# An antibody Fv against Synechocystis ssr2439

The binder covers a largely helical surface of ssr2439, an uncharacterized protein from Synechocystis sp., where polar and charged side chains mingle with hydrophobic patches.

Target: MQAQTFSHLHSQSSQRTTEVTLYLTIPESYRQEPIVTQLVSRYQLQVNILAATLGTNGGQGQFKLTLIGHAQAINNALAYLEQLQVTIVLDQESDGW

Starting Fv: VH: QVQLVQSGAEVKKPGSSVKVSCKASGGTFSKDFINWVRQAPGQGLEWMGGIIIRINTTNYAQKFQGRVTITADKSTSTAYMELSSLRSEDTAVYYCARGINGVDGSGATMDVWGQGTTVTVSS VL: QSVLTQPPSASGTPGQRVTISCSGSSSNIGSDSVNWYQQLPGTAPKLLIYDNNERPSGVPDRFSGSKSGTSASLAISGLQSEDEADYYCAALDDDDDSTVFGGGIKLTVL

The two are predicted to dock like this:
Amino acid sequence: MQAQTFSHLHSQSSQRTTEVTLYLTIPESYRQEPIVTQLVSRYQLQVNILAATLGTNGGQGQFKLTLIGHAQAINNALAYLEQLQVTIVLDQESDGW
Amino acid sequence: QVQLVQSGAEVKKPGSSVKVSCKASGGTFSKDFINWVRQAPGQGLEWMGGIIIRINTTNYAQKFQGRVTITADKSTSTAYMELSSLRSEDTAVYYCARGINGVDGSGATMDVWGQGTTVTVSS
Amino acid sequence: QSVLTQPPSASGTPGQRVTISCSGSSSNIGSDSVNWYQQLPGTAPKLLIYDNNERPSGVPDRFSGSKSGTSASLAISGLQSEDEADYYCAALDDDDDSTVFGGGIKLTVL
Repeated sequence: MQAQTFSHLHSQSSQRTTEVTLYLTIPESYRQEPIVTQLVSRYQLQVNILAATLGTNGGQGQFKLTLIGHAQAINNALAYLEQLQVTIVLDQESDGW
Repeated sequence: QVQLVQSGAEVKKPGSSVKVSCKASGGTFSKDFINWVRQAPGQGLEWMGGIIIRINTTNYAQKFQGRVTITADKSTSTAYMELSSLRSEDTAVYYCARGINGVDGSGATMDVWGQGTTVTVSS
Repeated sequence: QSVLTQPPSASGTPGQRVTISCSGSSSNIGSDSVNWYQQLPGTAPKLLIYDNNERPSGVPDRFSGSKSGTSASLAISGLQSEDEADYYCAALDDDDDSTVFGGGIKLTVL
């Protein structure tokens, strides 16, 4: 795979893609729900799981994800997560400056 | 209620730039999708580009790529469109419009429109 | 040239049903929802139909939308003189995430 981004692949495909990295905290009440996999199936996103913490006896699920797809689809996915009251922190919002 | 109020009319010379503002009120600007659409006299609507403020991502129509810059200032709830290297054919009314953010909604559904800004390019 | 194709004009008389067409391709109407905008003379466009067939609050139910394949239609039943306007279809294009419009259709109420 070349080191270049999806913009190189876009010249060979019919679609433009965007990448967004975020932290996601899924409340215990959703532990039996396929939240992360629904981002793929419902919004046609690729999802790279960079880090994950899951509890077998309850507690929150915590993820660091990269979402890859149409910018509009990413925006809709984030609105969906906000509707579910899942905690979202975009990587550009983290304390890195 | 959400409202978009644009800056006033401008008369420009060819080769110059124009920057049109679009101030939002009555909503959550940081989650808005702001589109810019122009209409030349007697012509149809033409999408120029937009900004998805939630993820700070812009997209431009290929026709305007390299001449248009769209930005947003969350602190003032204001979006901007700057068009450079103006030509007489850029004479048009320029609109900003808010896209609906929804779970599975179309992001280019423009439910609130500004009043329009007339830009006239003449020598 | 507009990406979506609309006839340049249509007409009807009060009380009639008028259908306004919009034709696109697999990358736009074929893959994405269609929106319709009404533009009265001298005014900004107004959202009339979204998501193919949904009406915003305040739009009467005599306006309806439909989509089949790469084509869409706006129907206006019980035509009224205030419906005289320009009508635009619009959709996202999946290839470059742009918004594309039809060329607009001038509806005259006789």

All structures and binding changes here are computational predictions, not measurements. Binder residues are marked HC (heavy chain) or LC (light chain), and unmarked numbered residues are the target's. Numbering runs sequentially along each chain. Each round starts from the incumbent, the best design so far.

## Round 1: HC Asp104 to Leu

Problem: In CDR-H3, HC Asp104 forms a salt bridge with Arg42. What does leucine do here?

Solution: Predicted binding is far weaker, with no reliable pose. Leucine probably suffers because it cannot pair with arginine's charge.

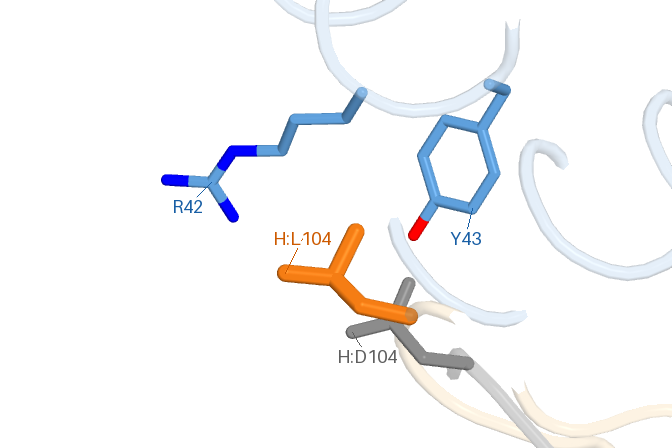
HC Asp104 to Leu near Arg42 and Tyr43, with the old side chain gray, the new orange and target residues blue. These views use one predicted model apiece and draw its polar contacts as dashes; the description keeps to bonds found in a majority of the models.

## Round 2: LC Asp95 to Leu

Problem: LC Asp95, in CDR-L3, grazes Ser14, Gln15 and Arg16. How does leucine compare?

Solution: Predicted binding is essentially unchanged, so the incumbent stays. Leucine rests against Ser14, a peripheral contact that seems worth little.

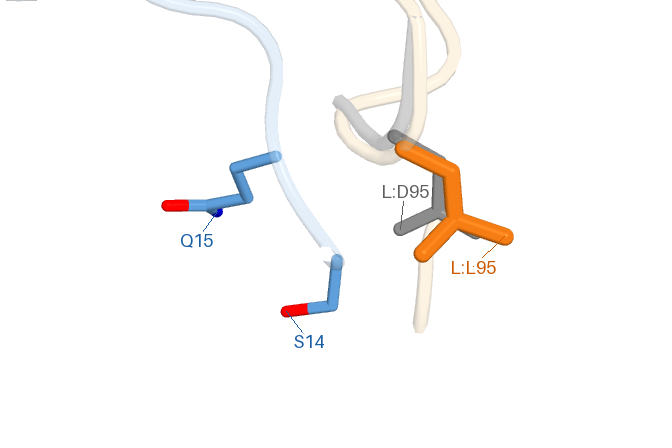
LC Asp95 to Leu near Ser14 and Gln15.

## Round 3: LC Asp95 to Thr, LC Asp97 to Thr

Problem: LC Asp95 is peripheral, while LC Asp97 lies against His70 and hydrogen-bonds to it. What if both become threonine?

Solution: The pair is predicted to bind far worse. No dependable pose emerges; a disturbed His70 contact is plausible, but neither substitution is isolated.

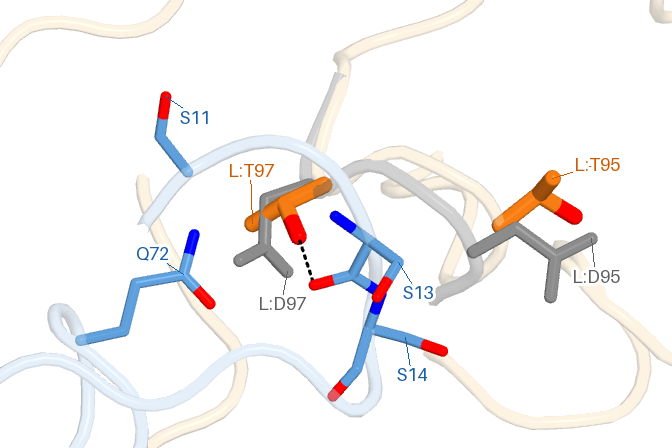
LC Asp95 and LC Asp97 to Thr near Ser13, Ser14 and Gln72, with the old binder overlaid on the new pose.

## Round 4: HC Ile52 to Asn, LC Asp95 to Glu

Problem: HC Ile52, in CDR-H2, packs against Ala71, Gln72 and Asn75; LC Asp95 skims the edge. How do asparagine and glutamate fare?

Solution: The predicted effect is strongly negative, and the pose uncertain. Lost nonpolar packing may be responsible, though glutamate could contribute.

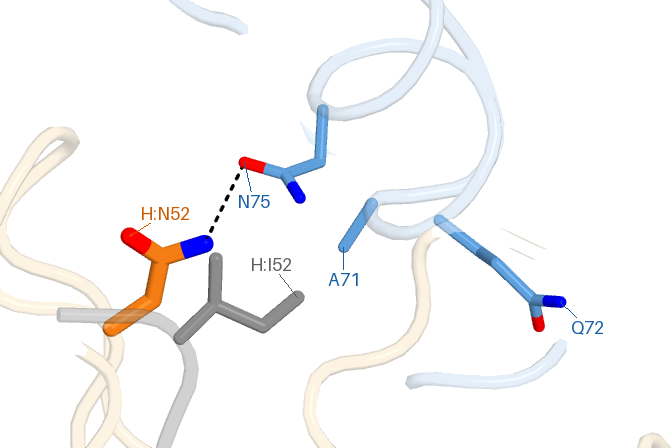
HC Ile52 to Asn near Ala71, Gln72 and Asn75.

## Round 5: HC Arg54 to Ser

Problem: CDR-H2's HC Arg54 pairs with Glu82, hydrogen-bonds to Asn75 and lies across Leu78 and Ala79. What happens with serine?

Solution: Predicted binding is sharply reduced, with no settled pose. Serine is presumably too short to span those partners.

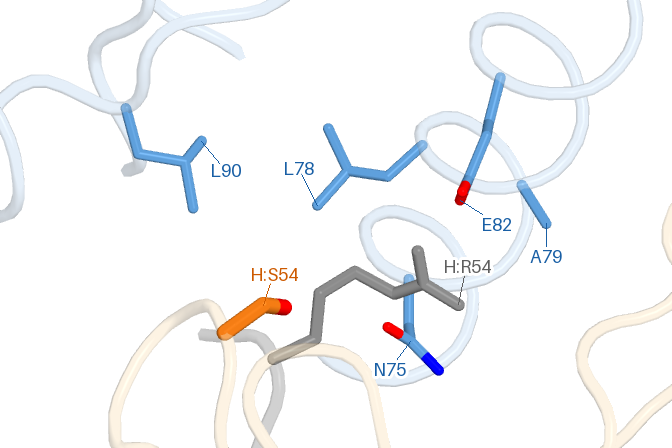
HC Arg54 to Ser near Asn75, Leu78 and Glu82.

## Round 6: HC Arg54 to Tyr, HC Asn101 to His

Problem: HC Arg54 reaches Glu82, and HC Asn101, in CDR-H3, brushes Asn75. What about two aromatic replacements?

Solution: Together they are computed to be highly unfavorable. Without a trustworthy pose, the cause stays unclear.

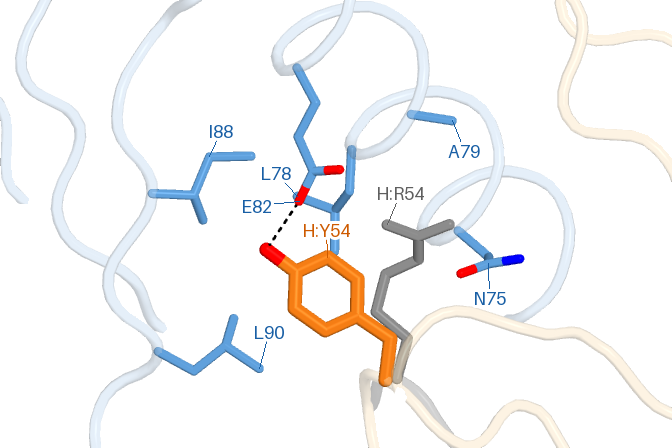
HC Arg54 to Tyr near Leu78, Glu82 and Leu90.

## Round 7: HC Asn59 to Asp

Problem: HC Asn59, in CDR-H2, hydrogen-bonds to Arg16 and packs against it. What does a negative charge do?

Solution: Predicted binding stays about level. The pose shifts, leaving aspartate only glancing Arg16; new contacts with Leu90, Gly96 and Trp97 may offset lost bonds to Asn75 and Asn76.

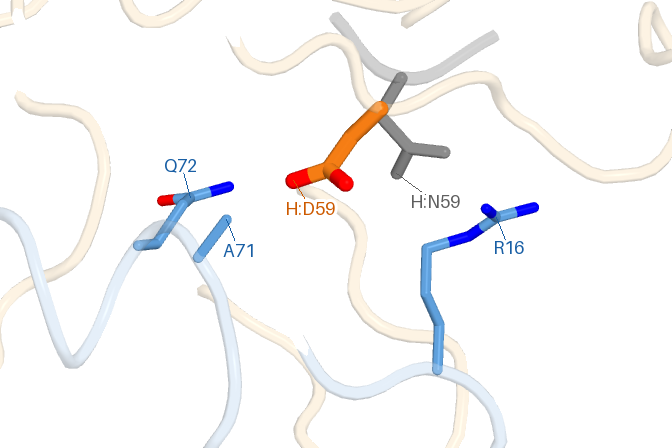
HC Asn59 to Asp near Arg16, Ala71 and Gln72.

## Round 8: HC Arg54 to Tyr, HC Gly105 to Asp

Problem: HC Arg54 pairs with Glu82, and the CDR-H3 backbone at HC Gly105 bonds to Asn76. How do tyrosine and aspartate compare?

Solution: The predicted effect is roughly neutral, and neither is kept. Tyrosine covers Leu78 and Leu90 and hydrogen-bonds to Glu82, while the Asn76 bond survives. In this pairing, tyrosine apparently stands in for arginine.

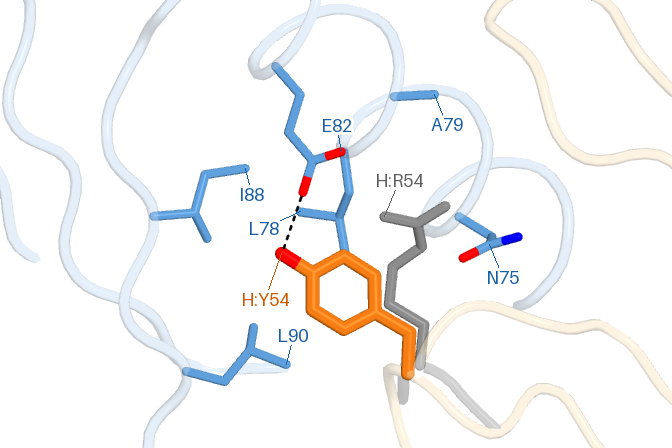
HC Arg54 to Tyr near Leu78, Glu82 and Leu90.

## Round 9: HC Gly105 to Ala

Problem: HC Gly105 holds Asn76 through its backbone. What does a methyl group change?

Solution: Alanine is predicted to bind better and joins the incumbent. Its backbone bonds to both Gln72 and Asn76, and HC Val103 takes over Ala79 from HC Arg54. Being less flexible than glycine, alanine may steady the loop.

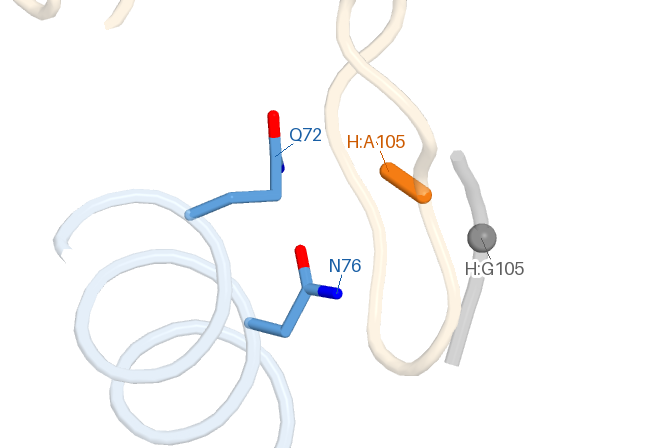
HC Gly105 to Ala near Gln72 and Asn76.

## Round 10: HC Arg54 to Asn, HC Asp104 to Tyr

Problem: These residues form salt bridges with Glu82 and Arg42, respectively. What if both become neutral?

Solution: Predicted binding is much weaker. No clear pose forms, perhaps because both charge pairs disappear together.

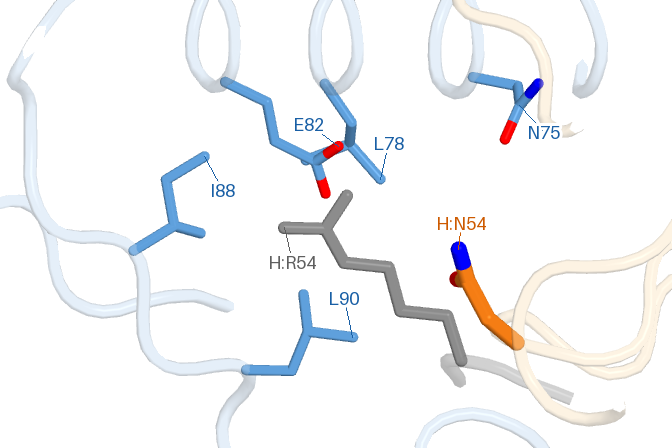
HC Arg54 to Asn near Leu78 and Glu82.

## Round 11: HC Val103 to Met, HC Ser106 to Tyr

Problem: In CDR-H3, HC Val103 touches Ala79 and Tyr80, its backbone bonding to Tyr43; HC Ser106 grazes Gln72. How do larger residues fare?

Solution: They are computed to be strongly unfavorable. Methionine adds Gln83 and tyrosine hardly engages, while bonds from HC Asn101 to Asn75 and HC Ala105 to Gln72 vanish. Bulk may distort the loop, though the contacts scarcely explain so large a drop.

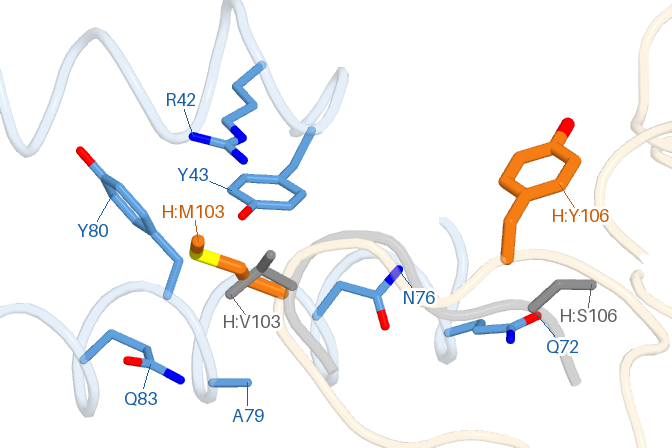
HC Val103 to Met and HC Ser106 to Tyr near Tyr43, Gln72 and Tyr80.

## Round 12: HC Ala105 to Gly, LC Asp95 to Ser

Problem: The HC Ala105 backbone bonds to Gln72 and Asn76; LC Asp95 now brushes Ser13. What follows from shrinking both?

Solution: Predicted binding hardly moves, and the incumbent keeps alanine. Serine stays peripheral, while the loop loses links to Gln72, Tyr43 and Arg42. CDR-H2 gains contacts that may compensate.

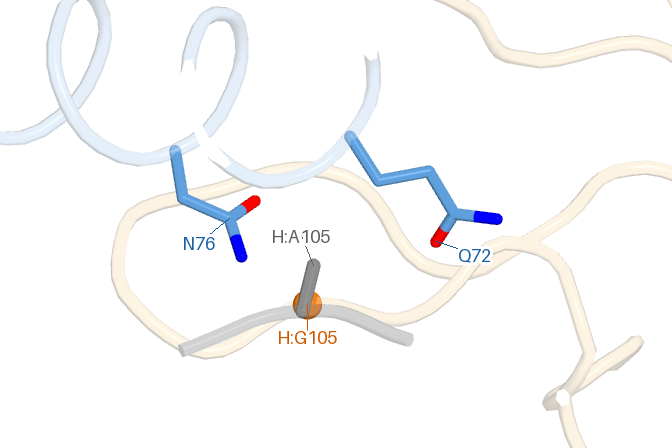
HC Ala105 to Gly near Gln72 and Asn76.

## Round 13: LC Asp95 to Asn

Problem: LC Asp95 only just reaches Ser13. What does its neutral counterpart do?

Solution: Predicted binding is probably reduced. Asparagine makes no lasting contact, and the interface offers no clear explanation.

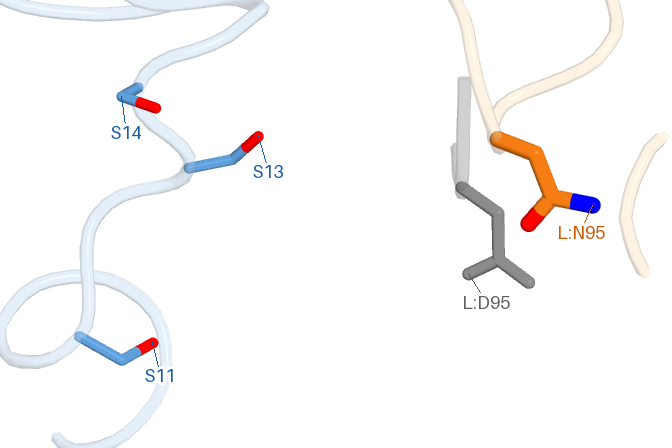
LC Asp95 to Asn near Ser11, Ser13 and Ser14.

## Round 14: HC Asn59 to Asp

Problem: HC Asn59 still hydrogen-bonds to Arg16. How does aspartate fare alongside HC Ala105?

Solution: Predicted binding is again about unchanged, so asparagine stays. A salt bridge to Arg16 forms, perhaps offset by lost hydrogen bonds to Gln72 and His70.

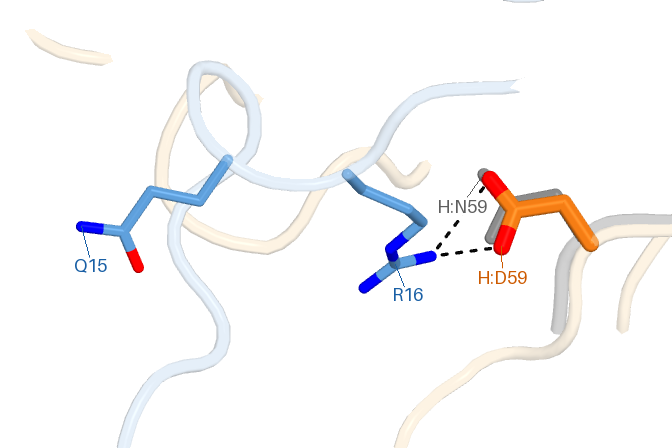
HC Asn59 to Asp near Gln15 and Arg16.

## Round 15: HC Ile55 to Tyr, HC Asn59 to Ser

Problem: CDR-H2's HC Ile55 nestles against Val20, Ala71 and Ile74; HC Asn59 holds Arg16. What do tyrosine and serine bring?

Solution: This design is predicted to bind far worse, and its placement is unreliable. Tyrosine may crowd the hydrophobic patch, or serine fall short of Arg16.

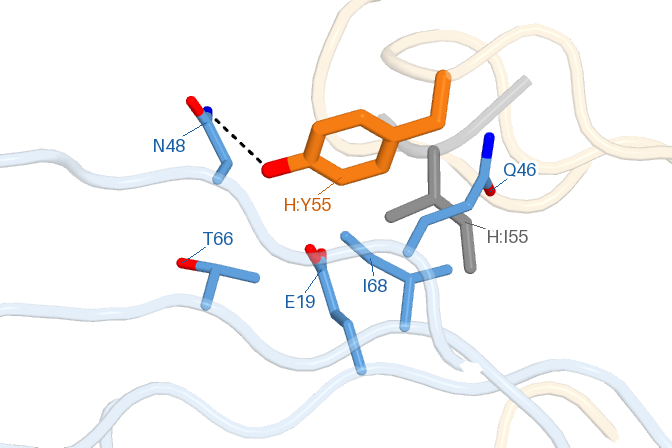
HC Ile55 to Tyr near Glu19, Gln46 and Ile68, with the old binder overlaid on the new pose.

## Round 16: HC Lys31 to Arg, HC Val103 to Pro

Problem: HC Lys31, in CDR-H1, pairs with Glu82; HC Val103 meets Tyr43, Ala79 and Tyr80. How do arginine and proline compare?

Solution: Predicted binding is improved, and both enter the incumbent. Arginine keeps the salt bridge; proline retains the Tyr43 bond and sits against Tyr80 and Gln83, although Gln72 contacts are lost elsewhere. Either arginine's reach or proline's rigidity could be responsible.

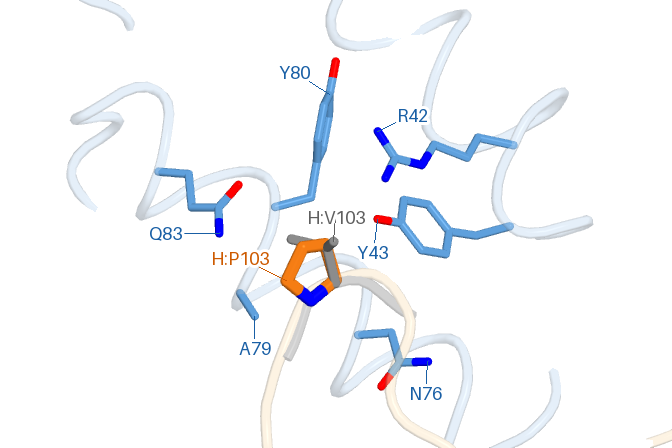
HC Val103 to Pro near Tyr43, Tyr80 and Gln83.

## Round 17: HC Arg54 to Val, LC Asp97 to Gln

Problem: HC Arg54 engages Leu78 and Glu82, and LC Asp97 bonds to His70. What happens with valine and glutamine?

Solution: The predicted effect is negative. Valine touches Leu90 and glutamine leans on His70, but their predecessors' salt bridge and hydrogen bond are gone, a likely cause.

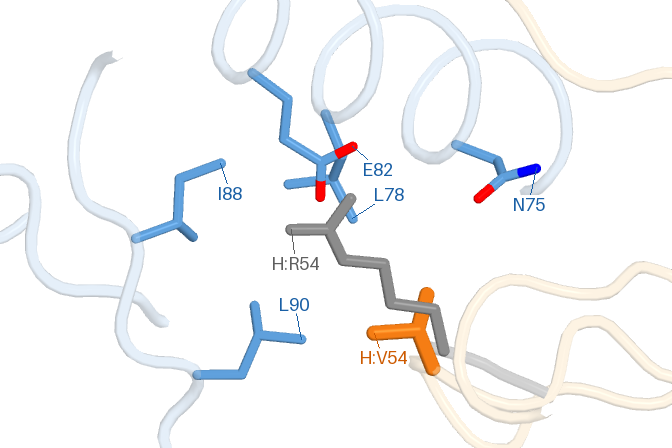
HC Arg54 to Val near Leu78, Glu82 and Leu90.

## Round 18: HC Asp104 to Glu, LC Asp97 to Glu

Problem: These aspartates engage Arg42 and His70, respectively. What if each grows by one carbon?

Solution: Predicted binding is slightly stronger, and both substitutions are kept. Each retains its partner, and LC Glu97 also hydrogen-bonds to the backbone of Ala71 and Gln72. Extra reach may help, though the two effects cannot be separated.

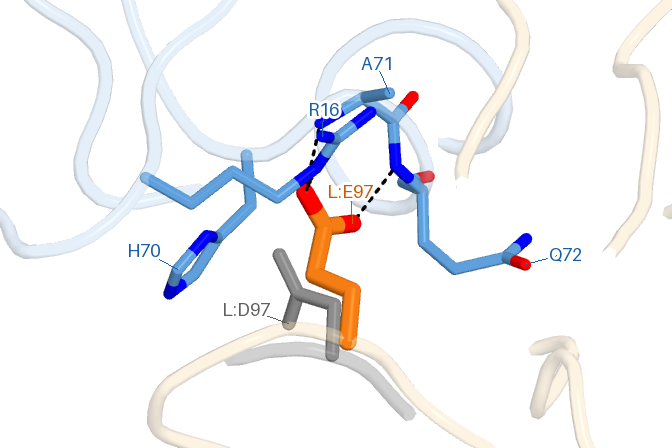
LC Asp97 to Glu near His70, Ala71 and Gln72.

## What the target wants

The overall best design carries HC Arg31, HC Pro103, HC Glu104, HC Ala105 and LC Glu97, and is predicted to bind far better than the start.

Final Fv: VH: QVQLVQSGAEVKKPGSSVKVSCKASGGTFSRDFINWVRQAPGQGLEWMGGIIIRINTTNYAQKFQGRVTITADKSTSTAYMELSSLRSEDTAVYYCARGINGPEASGATMDVWGQGTTVTVSS VL: QSVLTQPPSASGTPGQRVTISCSGSSSNIGSDSVNWYQQLPGTAPKLLIYDNNERPSGVPDRFSGSKSGTSASLAISGLQSEDEADYYCAALDDDDESTVFGGGIKLTVL

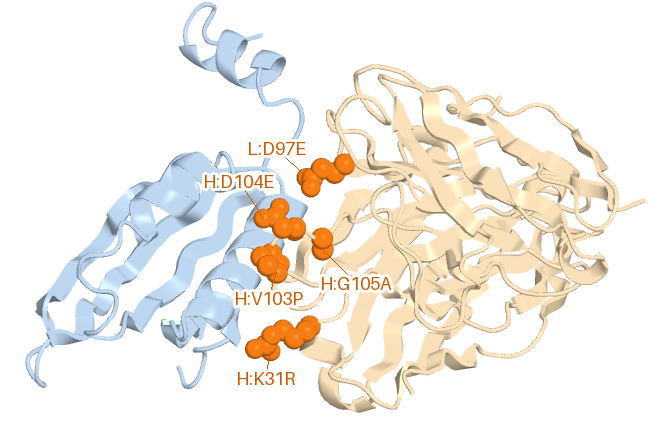
The final complex, with the target pale blue, the binder pale orange and substituted side chains as orange spheres.

The predictions favor complementary charges: HC Arg31 and HC Arg54 facing Glu82, and an acid at HC 104 facing Arg42. They also favor an acid at LC 97 beside His70, with glutamate at both acidic positions slightly ahead. HC Ile52 and HC Ile55 supply nonpolar packing around Ala71, and HC 59 accepts asparagine or aspartate near Arg16. In CDR-H3, compact HC Pro103 and HC Ala105 suit a backbone that bonds to Tyr43 and Asn76.

The predictions disfavor short side chains at HC 54 and leucine at HC 104. Paired substitutions also caution against a polar HC 52, a neutral LC 97 and added bulk at HC 55, HC 103 or HC 106. Changes at peripheral LC 95 bring no predicted gain.